# Side-chain edits in a minibinder against a Campylobacter jejuni cache domain-containing protein

The target was a cache domain-containing protein from Campylobacter jejuni.

Target sequence: MNGKANNYNATTREWYKEARNSNQIYITPAYIDAVSNEYAITYSKALYKDGKFIGVLGIDVLLTNLQDAIARTPGNAFVFNSKDEIFAAPNKALLDPSVDYSPILNAYKLNGDNNFFSYELNNEEGLGVCKKIFTYTACITESVDVINEPIFKAVYIQVIA

Starting binder sequence: NPLTGEESGLERRLRALEDLLESGATVPLDLRIMFYNAATREVDEVDVSIEVPISTQIEDIPNAVAEYIIARV

Here is the predicted structure of the unmutated complex.
Amino acid sequence: MNGKANNYNATTREWYKEARNSNQIYITPAYIDAVSNEYAITYSKALYKDGKFIGVLGIDVLLTNLQDAIARTPGNAFVFNSKDEIFAAPNKALLDPSVDYSPILNAYKLNGDNNFFSYELNNEEGLGVCKKIFTYTACITESVDVINEPIFKAVYIQVIA
Amino acid sequence: NPLTGEESGLERRLRALEDLLESGATVPLDLRIMFYNAATREVDEVDVSIEVPISTQIEDIPNAVAEYIIARV
């Protein structure tokens, strides 16, 4: 429903105030929208016509469909925006801003695009590779325990047989 | 070398993600567009869904919408 009743006191809203305080686009980190309970980001910008302030544009972008499309990629796919903030991950718990991705991001910075790196997260070793694609950093990771499982199975079969 | 074999698997999966992002494949992107009109002091709000490439620079959407609004004000 598009209606004016939802618009009262717009000038007290964060998207309005931040846009009026800056002559640039204001962009939020990703958040869970309280109304839709979907993952979202918000853009806002003060608009001018012939130098005269005409209003403030706000746009909520609901990210669920985009995140779901990326999540269908096999493996542990992680996508970070240009500010190195998590944008898409294998599950919603991994989108929590409290998750520390610095072990992966720092290893990527040291090794560069398309170069494999090792990292340690939560006392577990992993192997990763990342690439800058447009403004995003796309990464695929796998834990060393998962990587080694087929080898342990193959050795076990040979010993038993 | 077991890490070498898994590195090939990781490279294949990264290529798949890159191919997805570069493919031109689209998803519906749901937008809630809000405009505070300084002349009326009211906010107009509309919900739209647009098909966008998965690689879309989401930050570019505001400029296109802004131009549309400026032309109509």

All structures and outcomes below were computed with a structural model, so they are predictions that no measurement has verified.

## p.Asp47Pro

Asp47, on the binder's second strand, had no stable contact with the target. Replacing it with proline was predicted to be neutral, so the starting design remained the parent sequence, the best so far and the basis for the next candidate. Pro47 made no lasting contact either. Proline often disrupts strands, but this one probably lay too far from the interface to matter.

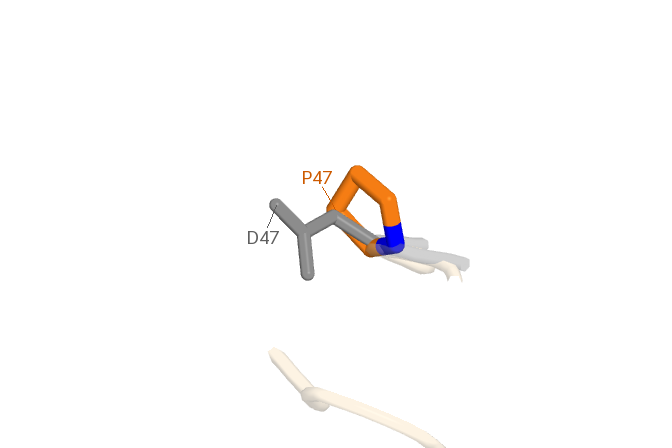
The p.Asp47Pro site, with the old side chain in gray and the new in orange; target residues, blue in close-ups, are too distant to appear here. Here and below, any dashes link polar atoms that lie close in one sampled model; the text counts only contacts that most of the models share.

## p.Leu21Phe + p.Pro28Arg

Leu21, in the binder's first helix, rested against target Ile133, while Pro28, on its first strand, formed a backbone hydrogen bond to target Asn65. The pair of edits was computed to be favorable, and this candidate became the parent sequence.

Phe21 kept target Ile133 and also reached Ile70, Phe134 and Tyr136, whereas Arg28 simply preserved the backbone bond. Elsewhere, binder Val27 met target Asn65, and binder Gln57 lost a hydrogen bond to target Thr135. The larger ring plausibly filled a hydrophobic patch better than leucine, although neither edit was tested alone.

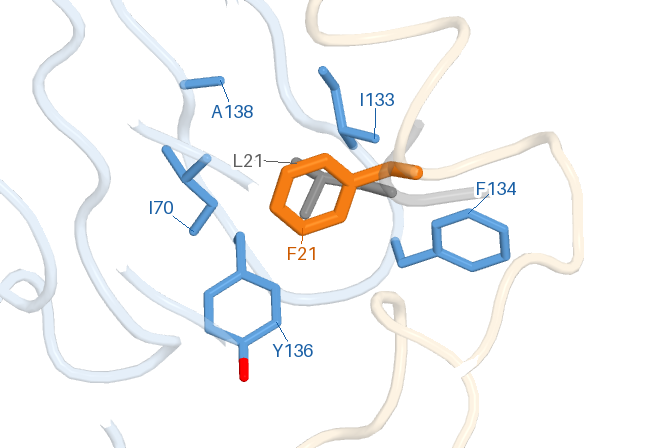
The p.Leu21Phe edit among target Ile70, Ile133, Phe134 and Tyr136.

## p.Val43Leu

On the binder's second strand, Val43 shared a backbone hydrogen bond with target Ala5. Leucine here was predicted to be neutral and was not kept. It lay against target Ala10 and Trp15, but the backbone bond was gone, so one small interaction may have replaced another.

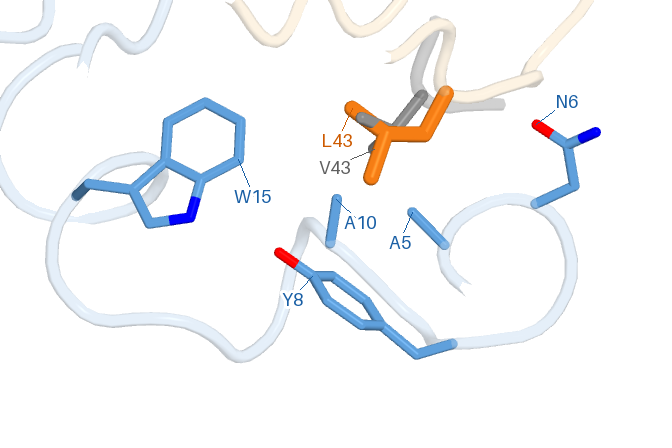
The p.Val43Leu edit near target Ala5, Ala10 and Trp15.

## p.Gln57Ala + p.Ala71Pro

Binder loop residue Gln57 leaned on target Thr135, and Ala71, in the binder's second helix, only grazed target Lys49. The computed effect of editing both was neutral, leaving the parent sequence unchanged.

Ala57 still reached Thr135, suggesting that this contact did not need a long side chain, and Pro71 had no persistent partner. The second helix gained some contacts and lost others, which may have balanced out.

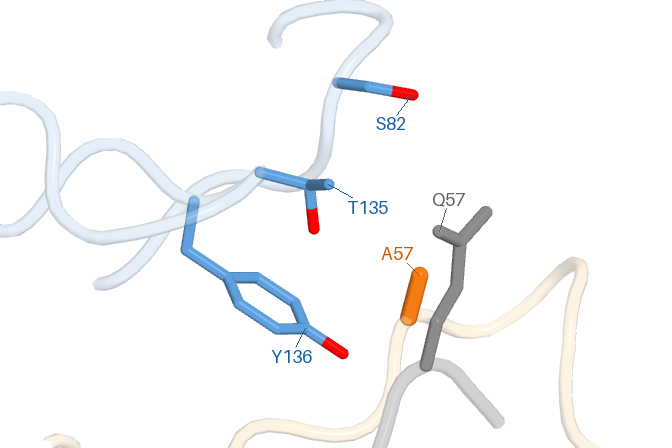
The p.Gln57Ala edit with target Ser82, Thr135 and Tyr136.

## p.Met34Arg

Met34, on the binder's first strand, touched target Trp15 and Gly58 and paired with the Gly58 backbone. Arginine was predicted to be neutral, so methionine stayed. Arg34 retained Trp15 and the backbone bond, gave up the packing against Gly58, and formed a salt bridge with target Asp60. Surface salt bridges often do little more than repay the cost of displacing water, which could explain the result.

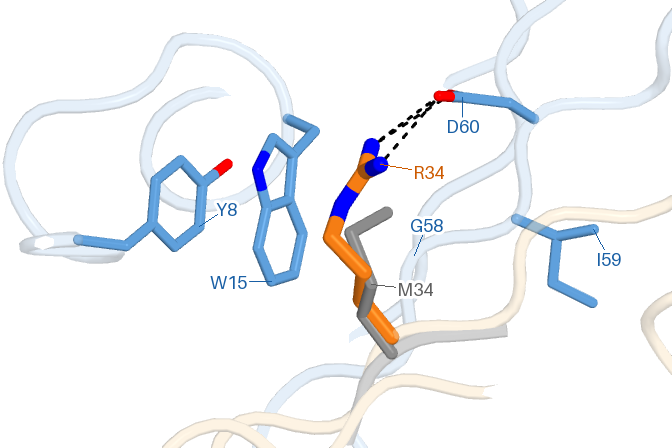
The p.Met34Arg edit beside target Trp15, Gly58 and Asp60.

## p.Asp30Met

Asp30, also on the binder's first strand, sat against target Leu62, with a hydrogen bond joining their backbones. The switch to methionine was computed to be neutral and was dropped. Met30 made the same contacts, so this position probably contributed mainly through its main chain.

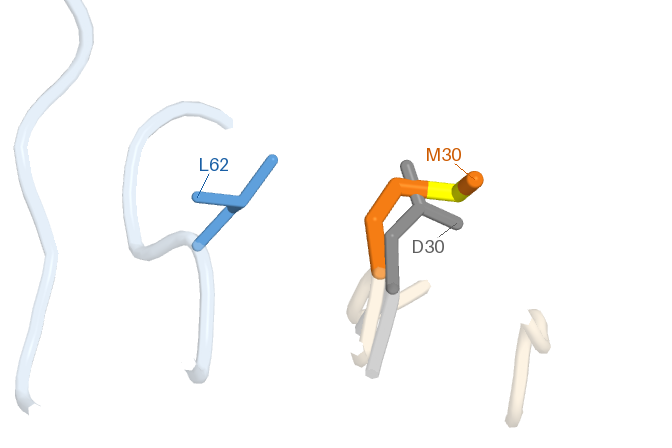
The p.Asp30Met edit next to target Leu62.

## p.Met34Lys + p.Val43Leu

This candidate altered both binder strands, at Met34, which contacted target Trp15 and Gly58, and at Val43, which bonded to the backbone of target Ala5. Together the edits were predicted to be neutral, and neither was carried forward.

Lys34 kept methionine's contacts and added a salt bridge to target Asp60, while Leu43 met target Tyr8 and Trp15. Binder Arg32 also gained a salt bridge to target Asp33. Extra charge pairing in this area again appeared to add little.

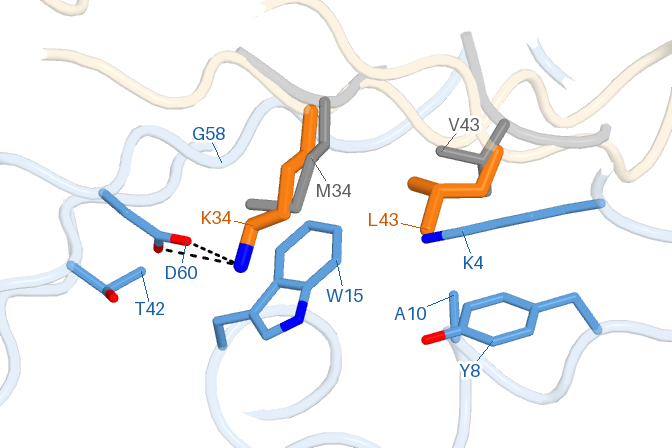
The p.Met34Lys + p.Val43Leu edits with target Tyr8, Trp15, Gly58 and Asp60.

## p.Leu29Arg + p.Ser55Met

Leu29, on the binder's first strand, brushed target Val61, Leu62 and Leu66, and binder loop residue Ser55 touched target Phe134. The prediction for this candidate was neutral, and the parent sequence stood.

Arg29 came near more target residues, including Asn65 and Phe87, but engaged none firmly, and Met55 had the same partner as serine. Binder Val27 and Ile54 both lost target Leu66. The longer side chains apparently found nothing new to grip.

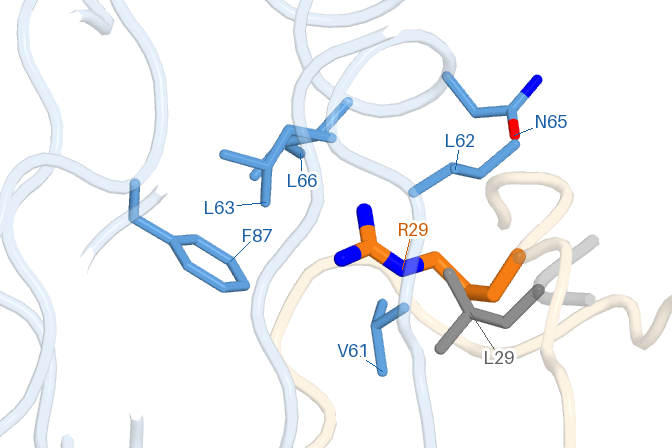
The p.Leu29Arg edit among target Val61, Leu62, Asn65, Leu66 and Phe87.

## p.Leu14Met + p.Val46Gln

From the binder's first helix, Leu14 nestled against target Val129, Cys130, Ala138 and Ile140. Binder Val46, on the second strand, touched target Asn2. Changing both was computed to be neither favorable nor unfavorable, and the edits were set aside.

Met14 held leucine's partners and added target Lys131 and Cys139, while Gln46 lost its hold on the target. Methionine seemed an adequate hydrophobic substitute, though a gain at one site could have masked a loss at the other.

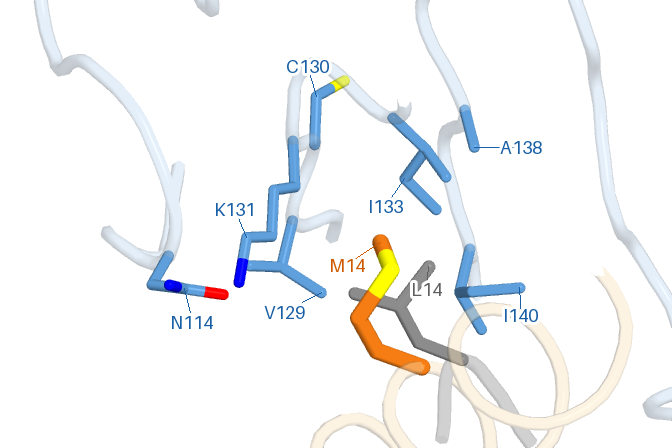
The p.Leu14Met edit facing target Val129, Cys130, Lys131, Ala138 and Ile140.

## p.Pro62Val

Pro62 lay within the binder's second helix, against target Tyr43 and Ile59. Valine at this position was predicted to be strongly beneficial, and it joined Phe21 and Arg28 in the parent sequence.

Val62 kept target Tyr43 and contacted Ile25 and Lys45 instead of Ile59. Distant contacts shifted too: binder Ala16 reached target Pro74, binder Phe21 exchanged target Phe134 for Val79, and binder Leu29 replaced binder Ile54 against target Leu66. As the only edit, p.Pro62Val accounted for the gain, but the mechanism was less certain. The branched side chain may have fitted better between the tyrosine ring and the nearby aliphatic groups. Valine also supplied the backbone amide hydrogen that proline lacks, which may have steadied the helix.

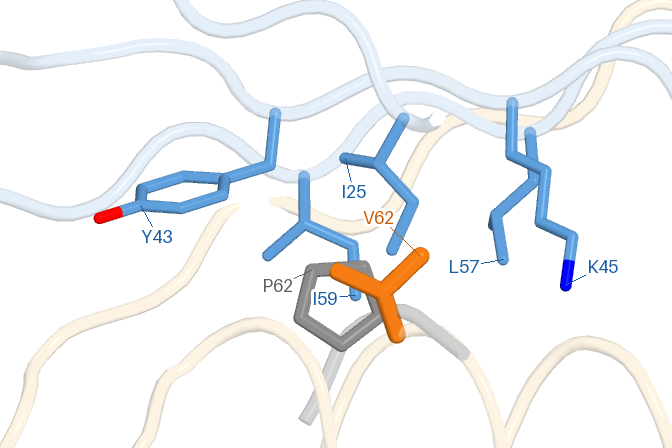
The p.Pro62Val edit among target Ile25, Tyr43, Lys45 and Ile59.

## p.Tyr36Arg + p.Glu42Lys

Tyr36, on the binder's first strand, contacted target Thr11 and Tyr16 and paired with the backbone of target Val56. Binder Glu42, on the second strand, skimmed target Asn6. This combination was computed to be neutral and was not retained.

Arg36 lost Thr11 but preserved Tyr16 and the backbone bond, and Lys42 found no regular partner. The surviving strand pairing probably made the loss of the ring tolerable.

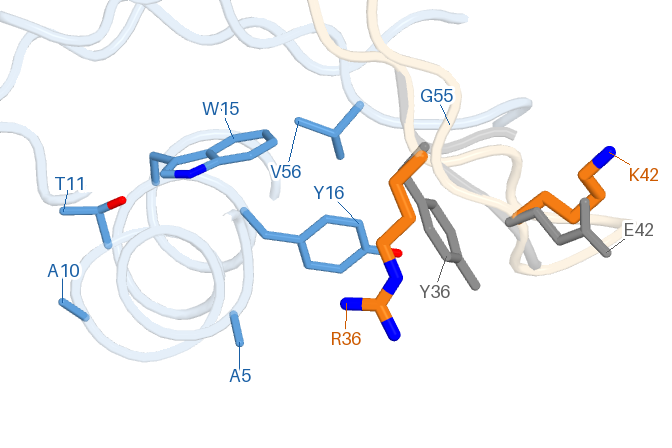
The p.Tyr36Arg + p.Glu42Lys edits with target Thr11, Tyr16 and Val56.

## p.Phe21Tyr + p.Met34Arg

In the parent sequence, Phe21 now touched target Ile70, Val79, Ile133 and Tyr136, while binder Met34 still lay on target Trp15 and Gly58. A neutral effect was predicted for the two edits, so neither was adopted.

Tyr21 kept only Ile70 and Ile133, and Arg34 again bridged to target Asp60. Since arginine alone had been neutral in an earlier parent sequence, the simplest reading was that either aromatic ring could serve at binder position 21.

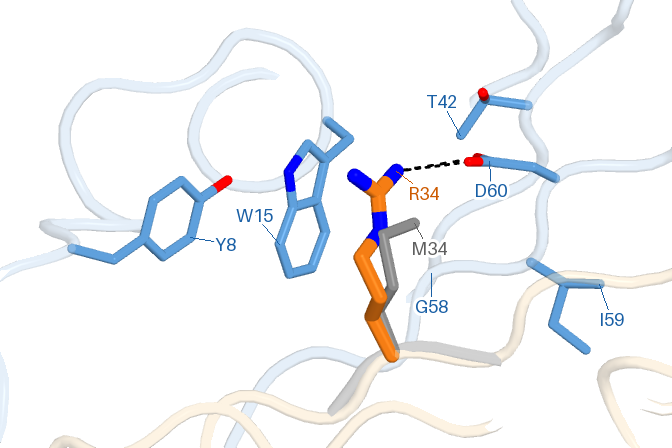
The p.Met34Arg edit near target Tyr8, Trp15, Gly58 and Asp60.

## p.Ala38Ser

Ala38, in the loop after the binder's first strand, touched target Phe53 and Ile54 and shared a backbone hydrogen bond with the latter. Serine was computed to be neutral, and alanine remained. Ser38 kept those interactions and added hydrogen bonds to the backbones of both target residues. Its hydroxyl may merely have traded bonds with water for similar bonds with protein.

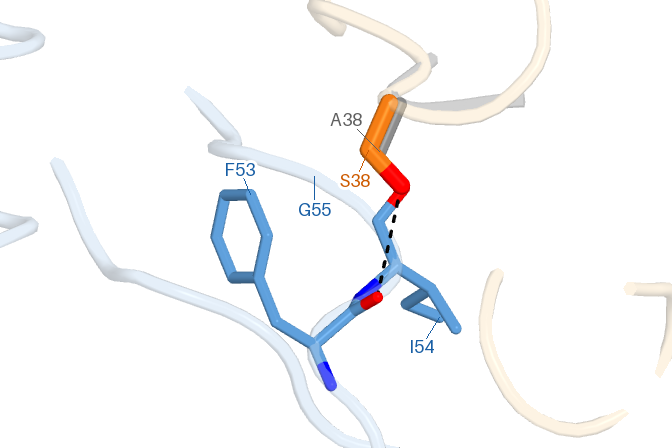
The p.Ala38Ser edit beside target Phe53, Ile54 and Gly55.

## p.Leu17Arg + p.Asn63Tyr

Leu17, in the binder's first helix, rested on target Ala138, and Asn63, in its second helix, hydrogen-bonded to target Lys45. The candidate was predicted to be deleterious, and the parent sequence was kept.

Arg17 left Ala138 for target Ile70 and Thr73, forming a hydrogen bond with the threonine. Nearby, binder Ala16 lost target Pro74, and binder Leu20 lost target Thr73. Tyr63 lay against target Ile25 and Lys45 without asparagine's hydrogen bond. A bulky charge on the hydrophobic helix face may have disturbed its seating, or the missing bond to Lys45 may have mattered. The paired edits left these possibilities unresolved.

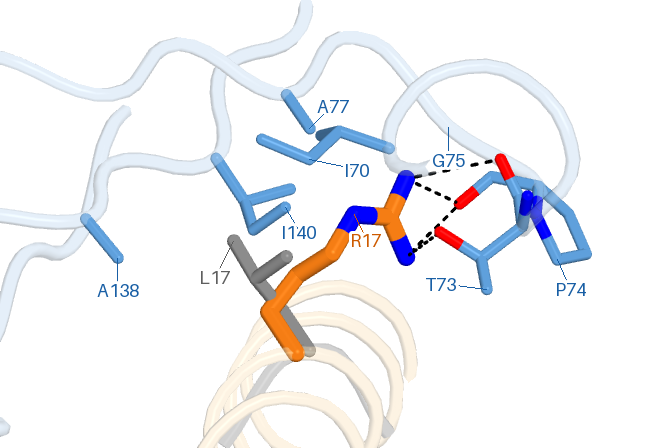
The p.Leu17Arg edit among target Ile70, Thr73, Pro74 and Ala138.

## p.Phe21Tyr + p.Glu42Arg

Binder Phe21 occupied the patch formed by target Ile70, Val79, Ile133 and Tyr136, whereas binder Glu42 made only glancing contact with target Asn6. Editing both was computed to be neutral, and the candidate went no further.

Tyr21 lost Tyr136 but held the rest of the patch, and Arg42 had no consistent target contact. As before, a ring against target Ile70 and Ile133 seemed sufficient.

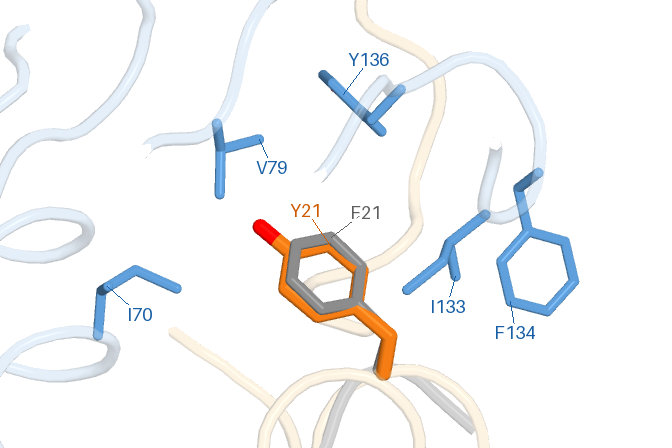
The p.Phe21Tyr edit with target Ile70, Val79, Ile133 and Tyr136.

## p.Val43Leu with Val62 present

This edit recurred in the newer parent sequence, where binder Val43 only just reached target Ala10. It was again predicted to be neutral and was left out. Leu43 settled against target Ala10 and Trp15, while binder Leu10 lost target Thr141. Across the candidates carrying it, the added bulk on the second strand appeared to offer little.

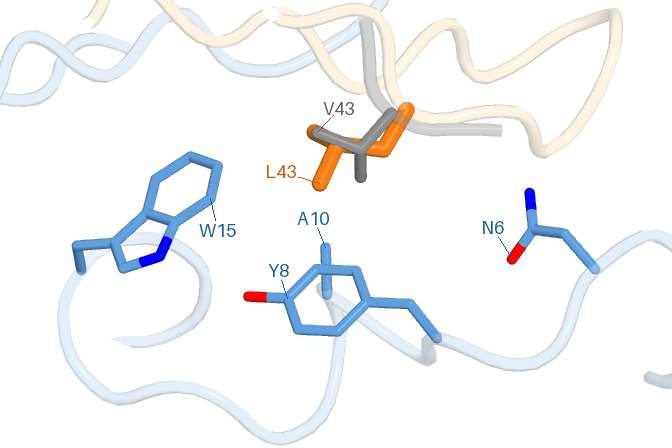
The p.Val43Leu edit beside target Asn6, Tyr8, Ala10 and Trp15.

## p.Glu42Thr

Binder Glu42, with its marginal approach to target Asn6, was next changed on its own. The computed outcome was neutral, so glutamate stayed. Thr42 picked up a contact with target Ala5. Candidates with acidic, basic and small polar residues here had fared alike, suggesting a peripheral position.

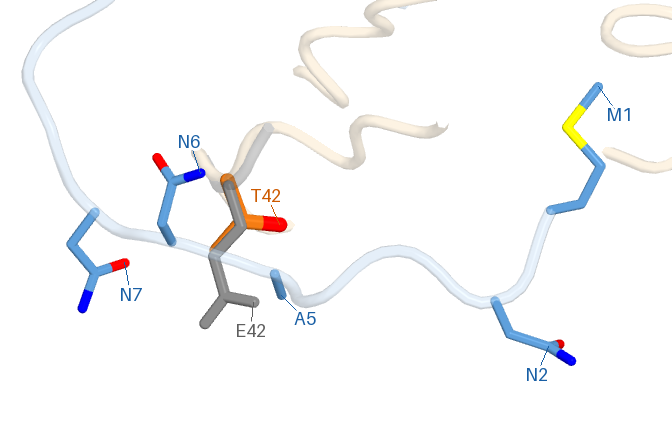
The p.Glu42Thr edit near target Asn2, Ala5 and Asn6.

## p.Glu11Ala

Glu11, in the binder's first helix, lightly brushed target Phe116. Trimming it to alanine was predicted to be neutral, and the parent sequence did not change. Ala11 stayed at the fringe of the same ring, so the carboxylate had probably contributed little to the interface.

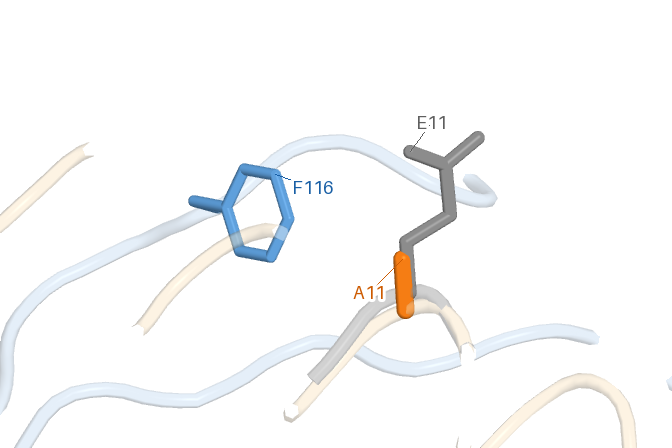
The p.Glu11Ala edit next to target Phe116.

## The resulting design: p.Leu21Phe + p.Pro28Arg + p.Pro62Val

The best design overall carried these three edits. It was computed to be far more favorable than the starting binder, and its interface was predicted with confidence.

Final binder sequence: NPLTGEESGLERRLRALEDLFESGATVRLDLRIMFYNAATREVDEVDVSIEVPISTQIEDIVNAVAEYIIARV

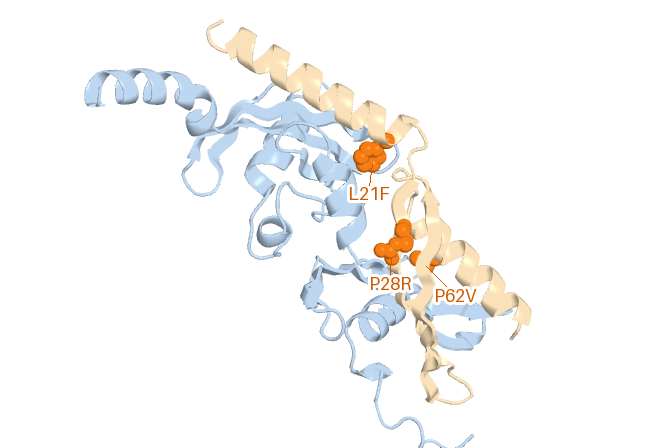
The whole final complex, with the target in pale blue, the binder in pale orange and the side chains that differ from the start as orange spheres.

## What the predictions favored against this target

The favored design combined backbone pairing with hydrophobic contacts from two helices. Binder residues 30, 32, 34, 36 and 38 bonded to the backbones of target Leu62, Asp60, Gly58, Val56 and Ile54, respectively. That pairing survived every substitution tried at binder positions 30, 34, 36 and 38, so strand geometry seemed to matter more there than side-chain identity.

On the binder's first helix, the predictions favored nonpolar residues at positions 10, 14 and 17, facing target Phe116, Val129, Ala138 and Ile140. They also favored an aromatic ring at binder position 21, against target Ile70 and Ile133, with the caveat that Phe21 arrived together with Arg28. Salt bridges from binder Arg13 and Glu18 to target Glu142 and Lys131 flanked this face but were never edited.

The clearest preference was on the second helix, for valine over proline at binder position 62, against target Ile25, Tyr43 and Lys45. Binder Val65, Ala66, Ile69 and Ile70 continued that nonpolar face over target Leu47, Leu57 and Ile59.

The predictions argued against proline at binder position 62, and against combining a charge at position 17 with the loss of the Asn63 hydrogen bond to target Lys45. They gave no reason to pursue further salt bridges to target Asp60, extra hydrogen bonds from binder position 38, or more contacts from the binder's second strand.